# Reading the interface of a minibinder against a Janibacter pilus assembly protein

The starting design is an 89-residue minibinder that lays its second and third helices along a largely helical surface of a pilus assembly protein from Janibacter.

Target sequence: MLILLLGTQAAMYYHARSVAIGAAADGARAQSLERAAGGDGASAAYSFITQAGGDDVLRGARVNASHSTTSATVTVSGTSMSLIPGWDPSVTQSATVPLERITQ

Starting design: MHEIEKVFKKYEKKLEKILEKAKKGEKLSKKAYEVLILAFAATVYAALAIAEAYEAGLNISEKAKKIHKLKAKVQKLAVEATKEILKNN

Computed backbone of the complex, before any changes:
């Protein structure tokens, strides 16, 4: 029984973490494009999360997209599901991609 | 990628049967518990592999979304079966 509980909890956590990593990467890539509008990174990250399983995987997802003069950064946060009452493991992942247009 | 899809589809079918037995309060075999543990291990391995590919800079967005969706189905079935087993004990 204990092994099943720990295995279930580990699986939920690593799934959420992996989704957050992918969402941040996709968001940062979308935000780095020359013609990207100021919300495109966040929209891409949210779309990734939805297509990857939504709240069943990464609960309460929040996305912050920003940029400097040379790069775009997207940060994705949320919680994994938990079988332990009162415990909601948090996940935060960030990705930074160089801006496409700086080459001109 | 065919191989990963085949693995998760196989676990999905096995876990559906295990969940139905658990809902009926039926006693599960040692093999059924092994299937549950292996399913969780498979979802963890896939999640770590996808994370590693992104950290290496690979563009696997479409593959990652597809695999995560398959993993979500397997994980949900495994979680529900675990809940039913805990309820019966």
């Amino acid at each position: 029984m204990l092994i099943l509980l720990l295995g279930t909890q580990a699986a939920m956590y690593y799934h959420a973490r992996s989704v957050a990593i992918g969402a941040a990467a996709d968001g940062a890539r979308a935000q780095s494009l020359e013609r990207a509008a100021g919300g495109d990174g966040a929209s891409a990250a949210y779309s990734f999360i939805t297509q990857a399983g939504g709240d069943d995987v990464l609960r309460g997802a929040r996305v912050n997209a920003s940029h400097s003069t040379t790069s775009a950064t997207v940060t994705v946060s949320g919680t994994s599901m938990s079988l332990i009452p009162g415990w909601d493991p948090s996940v935060t992942q960030s990705a930074t991609v160089p801006l496409e247009r700086i080459t001109q | 990628m065919h191989e990963i899809e085949k693995v998760f589809k196989k676990y999905e079918k096995k876990l559906e049967k295990i969940l139905e037995k658990a809902k009926k309060g039926e006693k599960l075999s040692k093999k059924a518990y092994e299937v549950l543990i292996l399913a969780f291990a498979a979802t963890v391995y896939a999640a770590l592999a996808i994370a590693e590919a992104y950290e290496a800079g690979l563009n696997i967005s479409e593959k990652a979304k597809k695999i995560h969706k398959l993993k979500a189905k397997v994980q949900k079935l495994a979680v529900e079966a675990t809940k039913e087993i805990l309820k019966n004990n």

All structures and effects on binding described here are computed, and none is measured.

Binder helix 2 follows the target's first helical stretch, from L36 against target L4 to E55, which forms a salt bridge with target R17. A loop carries binder N59 past target R29, and helix 3 runs back across target F48, H15 and M12 toward M1. Each round makes one substitution in the parent sequence, the best binder up to that point.

## Helix 3 along target F48, H15 and M12

Round 1 makes H68Y, and predicted binding is weaker. Binder H68 lies among target S18, V19, F48 and A52 and hydrogen-bonds to target H15. Tyrosine bonds to the side chain and backbone of target S18 instead and leaves H15, while binder Y54 loses target I21. The longer ring probably fits this site less well, despite its new bonds.

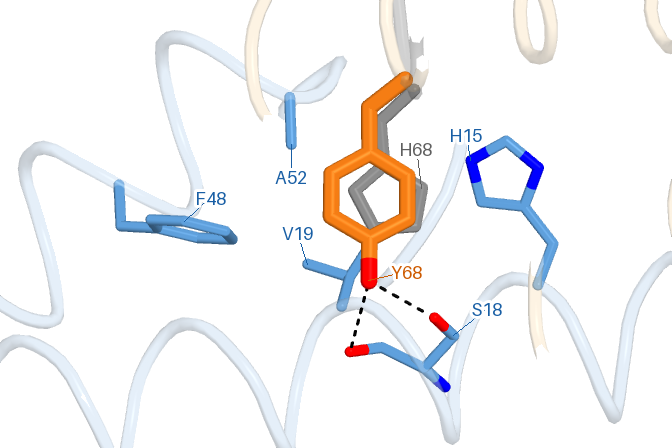
H68Y, with the old side chain in gray, the new one in orange, and target H15, S18, V19, F48 and A52 in blue. Throughout, dashed lines are the polar contacts of just the one model drawn; the text follows the consensus of the predictions, so the two can differ.

In round 2, K65S weakens the modelled interaction. Lysine rests against target F48 and Q51. Serine still meets F48 but exchanges the packing against Q51 for a hydrogen bond, and binder H68 loses its bond to target H15. Lysine's long hydrocarbon stem may supply a surface that serine cannot replace.

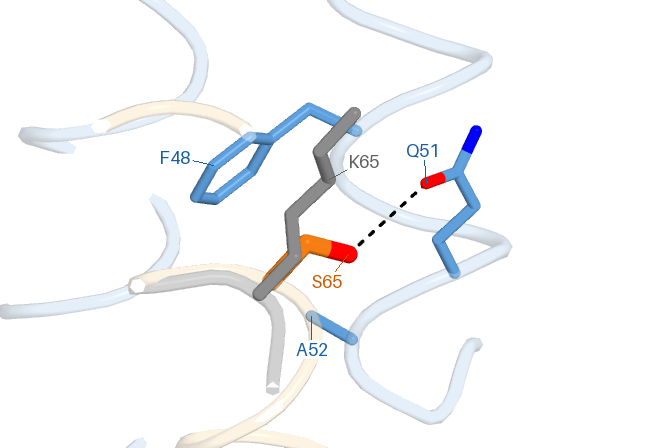
K65S beside target F48, Q51 and A52.

Round 3 brings Q75S, and predicted affinity is much higher. Glutamine presses against target M12 and H15, whereas serine only grazes them. Target H15 changes partners: it leaves binder H68, gains a hydrogen bond and close contact with binder T43, and meets binder A47. Binder Y54 loses target I21. A plausible reading is that the small side chain makes room for H15 to settle against helix 2. Q75S enters the parent sequence.

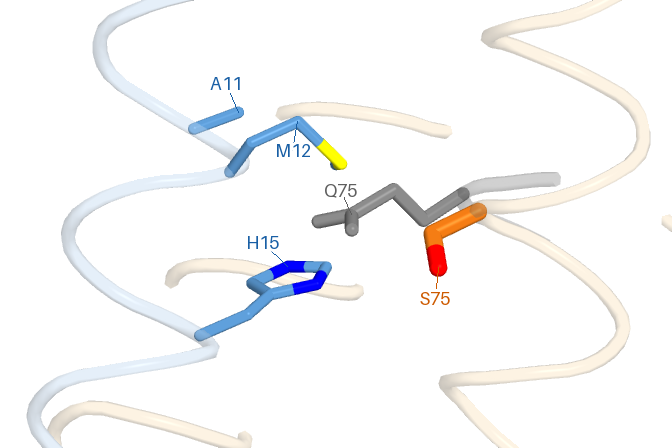
Q75S with target A11, M12 and H15.

## The two ends of helix 3

With L86M in round 4, predicted binding is essentially unchanged. Near the binder's C-terminus, leucine contacts target M1 and L5, and methionine retains only L5. The contact with M1 appears dispensable at this position, but the swap brings no gain and is not adopted.

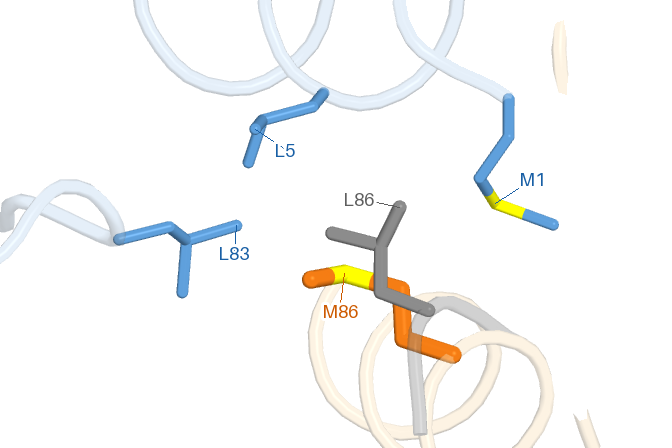
L86M near target M1, L5 and L83.

Round 5 tries K65H, and the modelled interface deteriorates. Like serine, histidine keeps target F48 and hydrogen-bonds to target Q51 in place of lying against it. Binder T43 also loses its packing with target H15. Both replacements suggest that lysine's flexible stem is worth more here than an added polar bond.

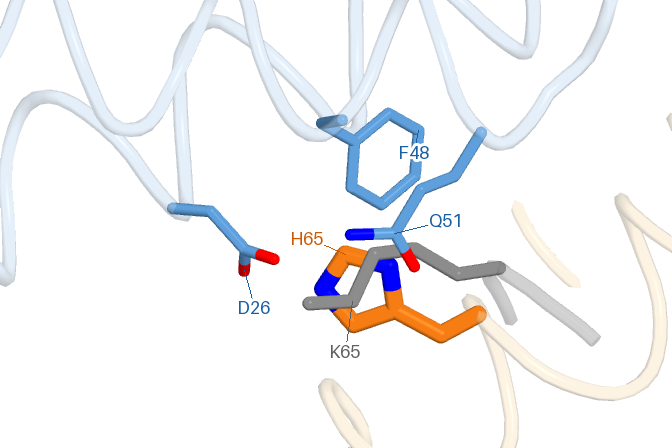
K65H alongside target D26, F48 and Q51.

## The target's N-terminal stretch, from M1 to H15

V44F, in round 6, makes the modelled interaction much weaker. Valine and phenylalanine both reach from helix 2 to target A11 and Y14, so the difference shows elsewhere. Target H15 loses binder T43 and A47 and bonds to binder K71, while binder F40 and Y54 pick up target L4 and I21, respectively. The bulky ring seems to disturb the arrangement around H15 that arrived with S75.

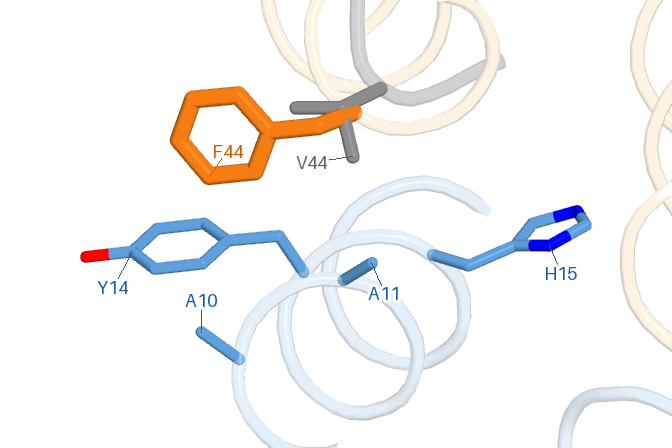
V44F with target A10, A11, Y14 and H15.

Round 7 introduces L86V, and the modelled interface improves. Valine, like methionine, keeps target L5 and gives up M1, so the contacts alone do not explain why the two fare differently. A compact hydrophobic group may simply sit more comfortably at this end of helix 3. The parent sequence now carries Q75S+L86V.

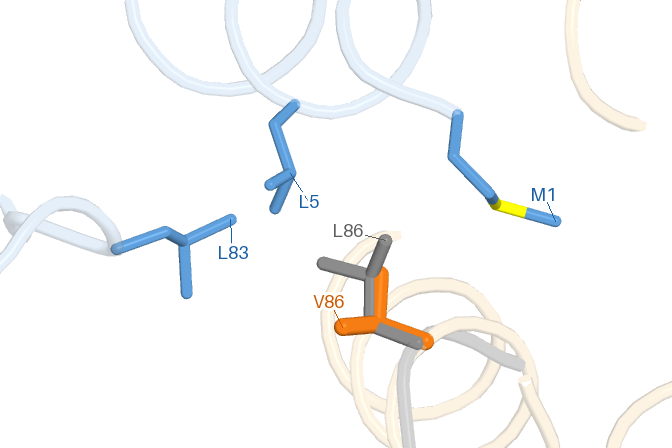
L86V near target M1, L5 and L83.

After L36M in round 8, predicted affinity is much lower. Either side chain on helix 2 touches target L4. The variant even adds a contact between binder Y33 and that leucine, and a hydrogen bond from binder N59 to target R29. These changes do not account for the drop, although methionine's greater flexibility could make it costlier to hold in place.

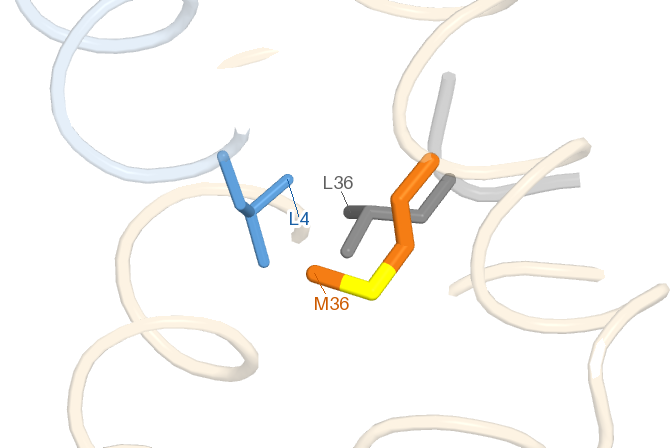
L36M next to target L4.

Round 9 makes T43H, and the modelled interface deteriorates sharply. Threonine both touches and hydrogen-bonds to target H15. Histidine does the same and also reaches target A11, but its neighbours on helix 2 shift: binder A47 trades target H15 for Y14, and binder F40 trades target A11 for L4 and G7. Binder Y54 loses its bond to target D26. The larger ring apparently preserves the local hydrogen bond at the expense of how the whole helix sits.

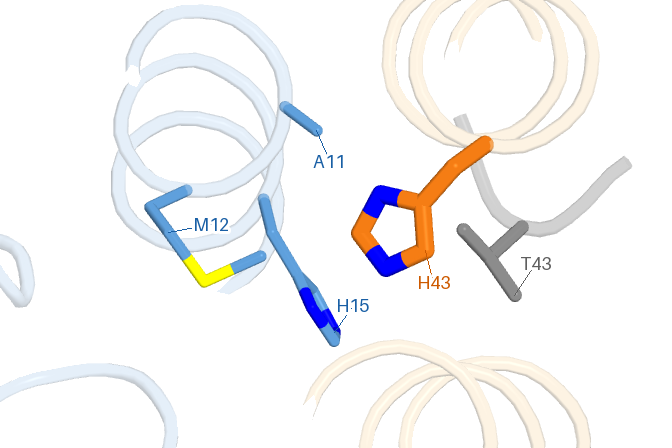
T43H with target A11, M12 and H15.

## The connecting loop and its flanking helices

In round 10, N59G gives much weaker predicted binding. Asparagine in the loop leans on target R29. The glycine variant cannot be placed reliably on the target, so its contacts are unknown. Removing the side chain and loosening the backbone may both contribute.

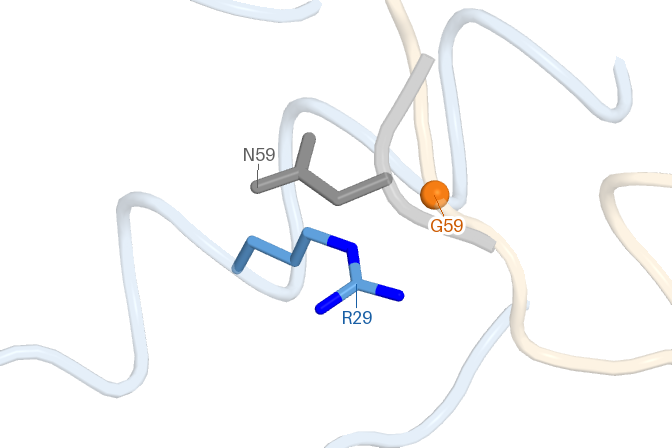
N59G and target R29.

Round 11 repeats H68Y in the current parent sequence, and the modelled interaction gets much weaker. Tyrosine retains histidine's contacts with target S18, V19, F48 and A52 and again adds hydrogen bonds to S18. This time target H15 separates from binder T43 and A47. In both backgrounds tyrosine costs H15 a hydrogen-bond partner, which may be why neither tolerates it.

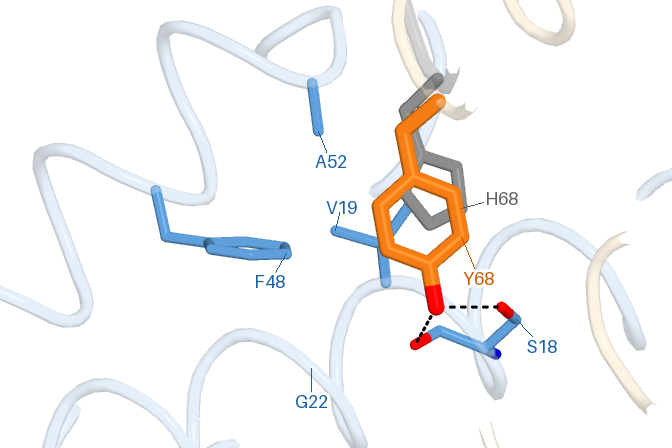
H68Y among target S18, V19, G22, F48 and A52.

N59T, the substitution in round 12, lowers predicted affinity greatly. Threonine only brushes target R29, where asparagine makes firm contact. Together with the glycine result, this suggests that the loop depends on asparagine's reach or its backbone preferences, and that polarity alone is not enough.

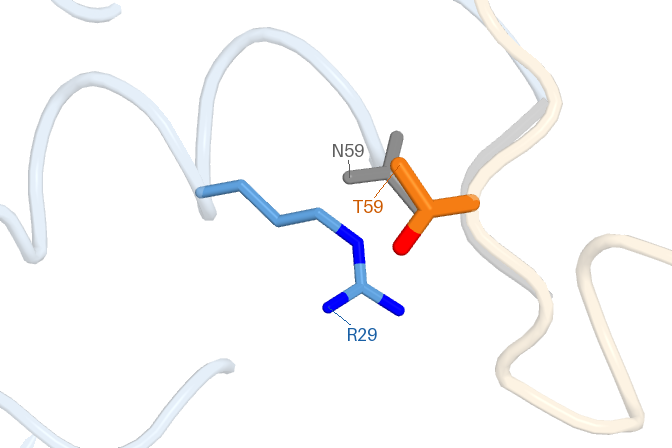
N59T beside target R29.

Round 13 tests Y54L, and predicted binding is far weaker. Near the end of helix 2, tyrosine spans target G22, A25, D26 and F48 and hydrogen-bonds to D26. Leucine reaches only G22. Binder A51 gains target I21, but the salt bridge from binder E55 to target R17 disappears, and target H15 loses its bond to binder T43 and its contact with binder A47. Glycine and alanine leave a shallow patch on a helix, which a broad ring with a polar tip probably covers better than leucine can.

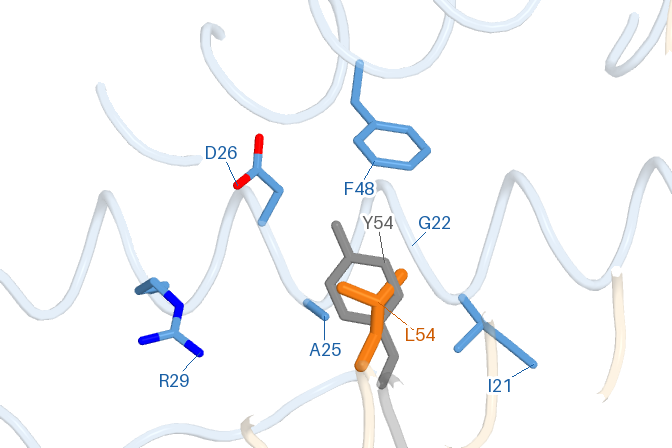
Y54L with target I21, G22, A25, D26, R29 and F48.

With L58Q in round 14, the modelled interaction gets weaker. Both side chains sit in the loop and scarcely reach target R29, so the contacts offer no explanation. Leucine might help support the binder's own turn.

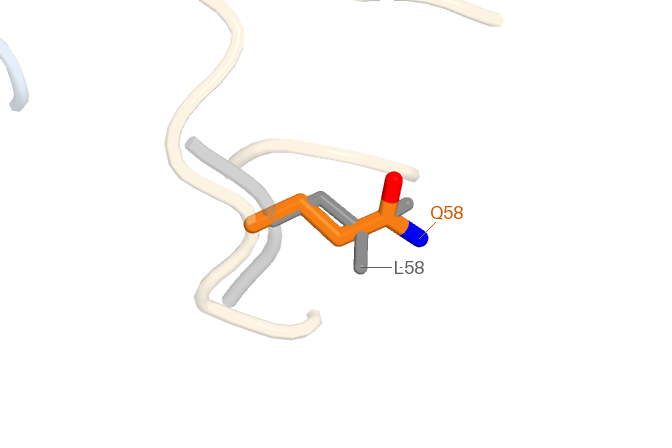
L58Q, with no target residue near enough to be drawn.

## Either side of target H15

Round 15 makes S75T, and predicted affinity falls steeply. Serine lightly touches target M12 and H15, and threonine skims only H15. Distant contacts are also lost: binder Y54 no longer rests against target D26, binder N59 leaves target R29, and binder N89 leaves target M1. Since glutamine and threonine both fare much worse than serine, space here seems tight enough for even an extra methyl group to shift the binder.

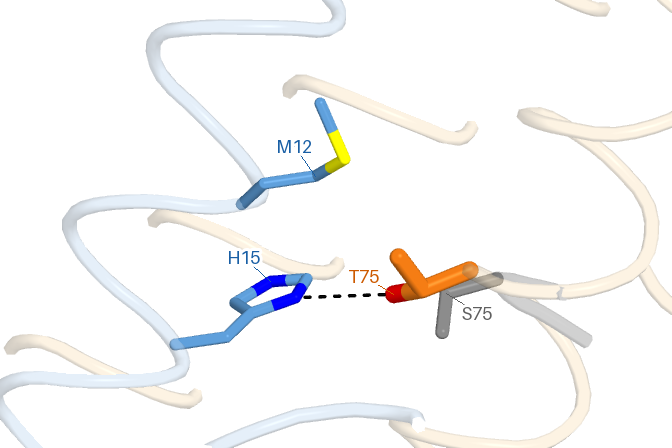
S75T beside target M12 and H15.

In round 16, V44D makes the modelled interface deteriorate severely. Valine lies against target A11 in the parent sequence. Aspartate instead contacts and hydrogen-bonds to target H15 and S18, and the binder takes a different pose. Burying a charge against alanine is costly, which may drive the move. With phenylalanine also disfavored, this position appears to need a side chain that is both small and nonpolar.

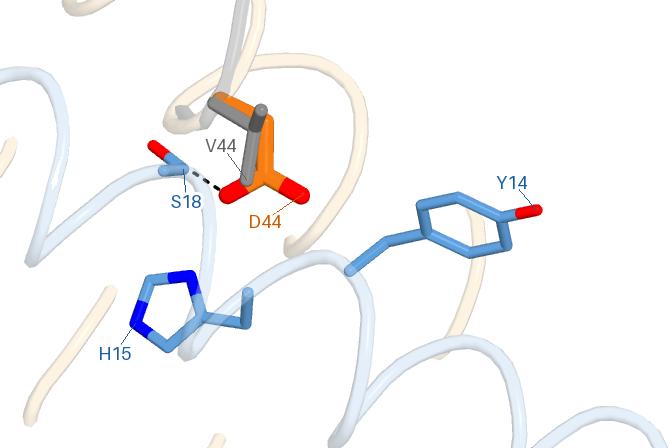
V44D with target Y14, H15 and S18, the old binder overlaid on the new pose.

## The whole interface

The best design overall is Q75S+L86V. Its predicted binding is much stronger than that of the starting design, and its interface is modelled with confidence.

Final design: MHEIEKVFKKYEKKLEKILEKAKKGEKLSKKAYEVLILAFAATVYAALAIAEAYEAGLNISEKAKKIHKLKAKVSKLAVEATKEIVKNN

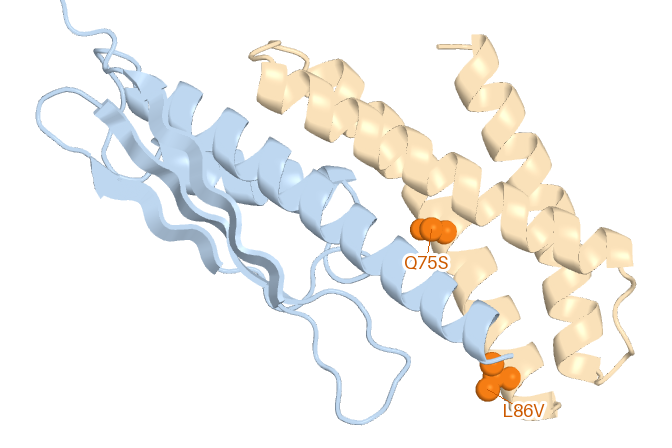
The final complex, with the target in pale blue, the binder in pale orange, and the side chains changed by Q75S+L86V as orange spheres.

The predictions favor a binder that leaves room around target H15. That means serine at binder position 75, threonine at 43 as a compact hydrogen-bond partner, valine at 44, and histidine in preference to tyrosine at 68. Toward the loop, they favor binder Y54 across target G22 to D26, the long stem of binder K65 against target F48 and Q51, and binder N59 at target R29, with L58 beside it in the turn. At the other end, they favor branched hydrophobic side chains: binder L36 on target L4 and binder V86 on target L5.

The models disfavor extra bulk near target H15, a negative charge at binder position 44, and trading the aromatic ring at 54 for leucine. They also caution against judging a substitution by the hydrogen bonds it adds, since several variants gain one and still have lower predicted affinity.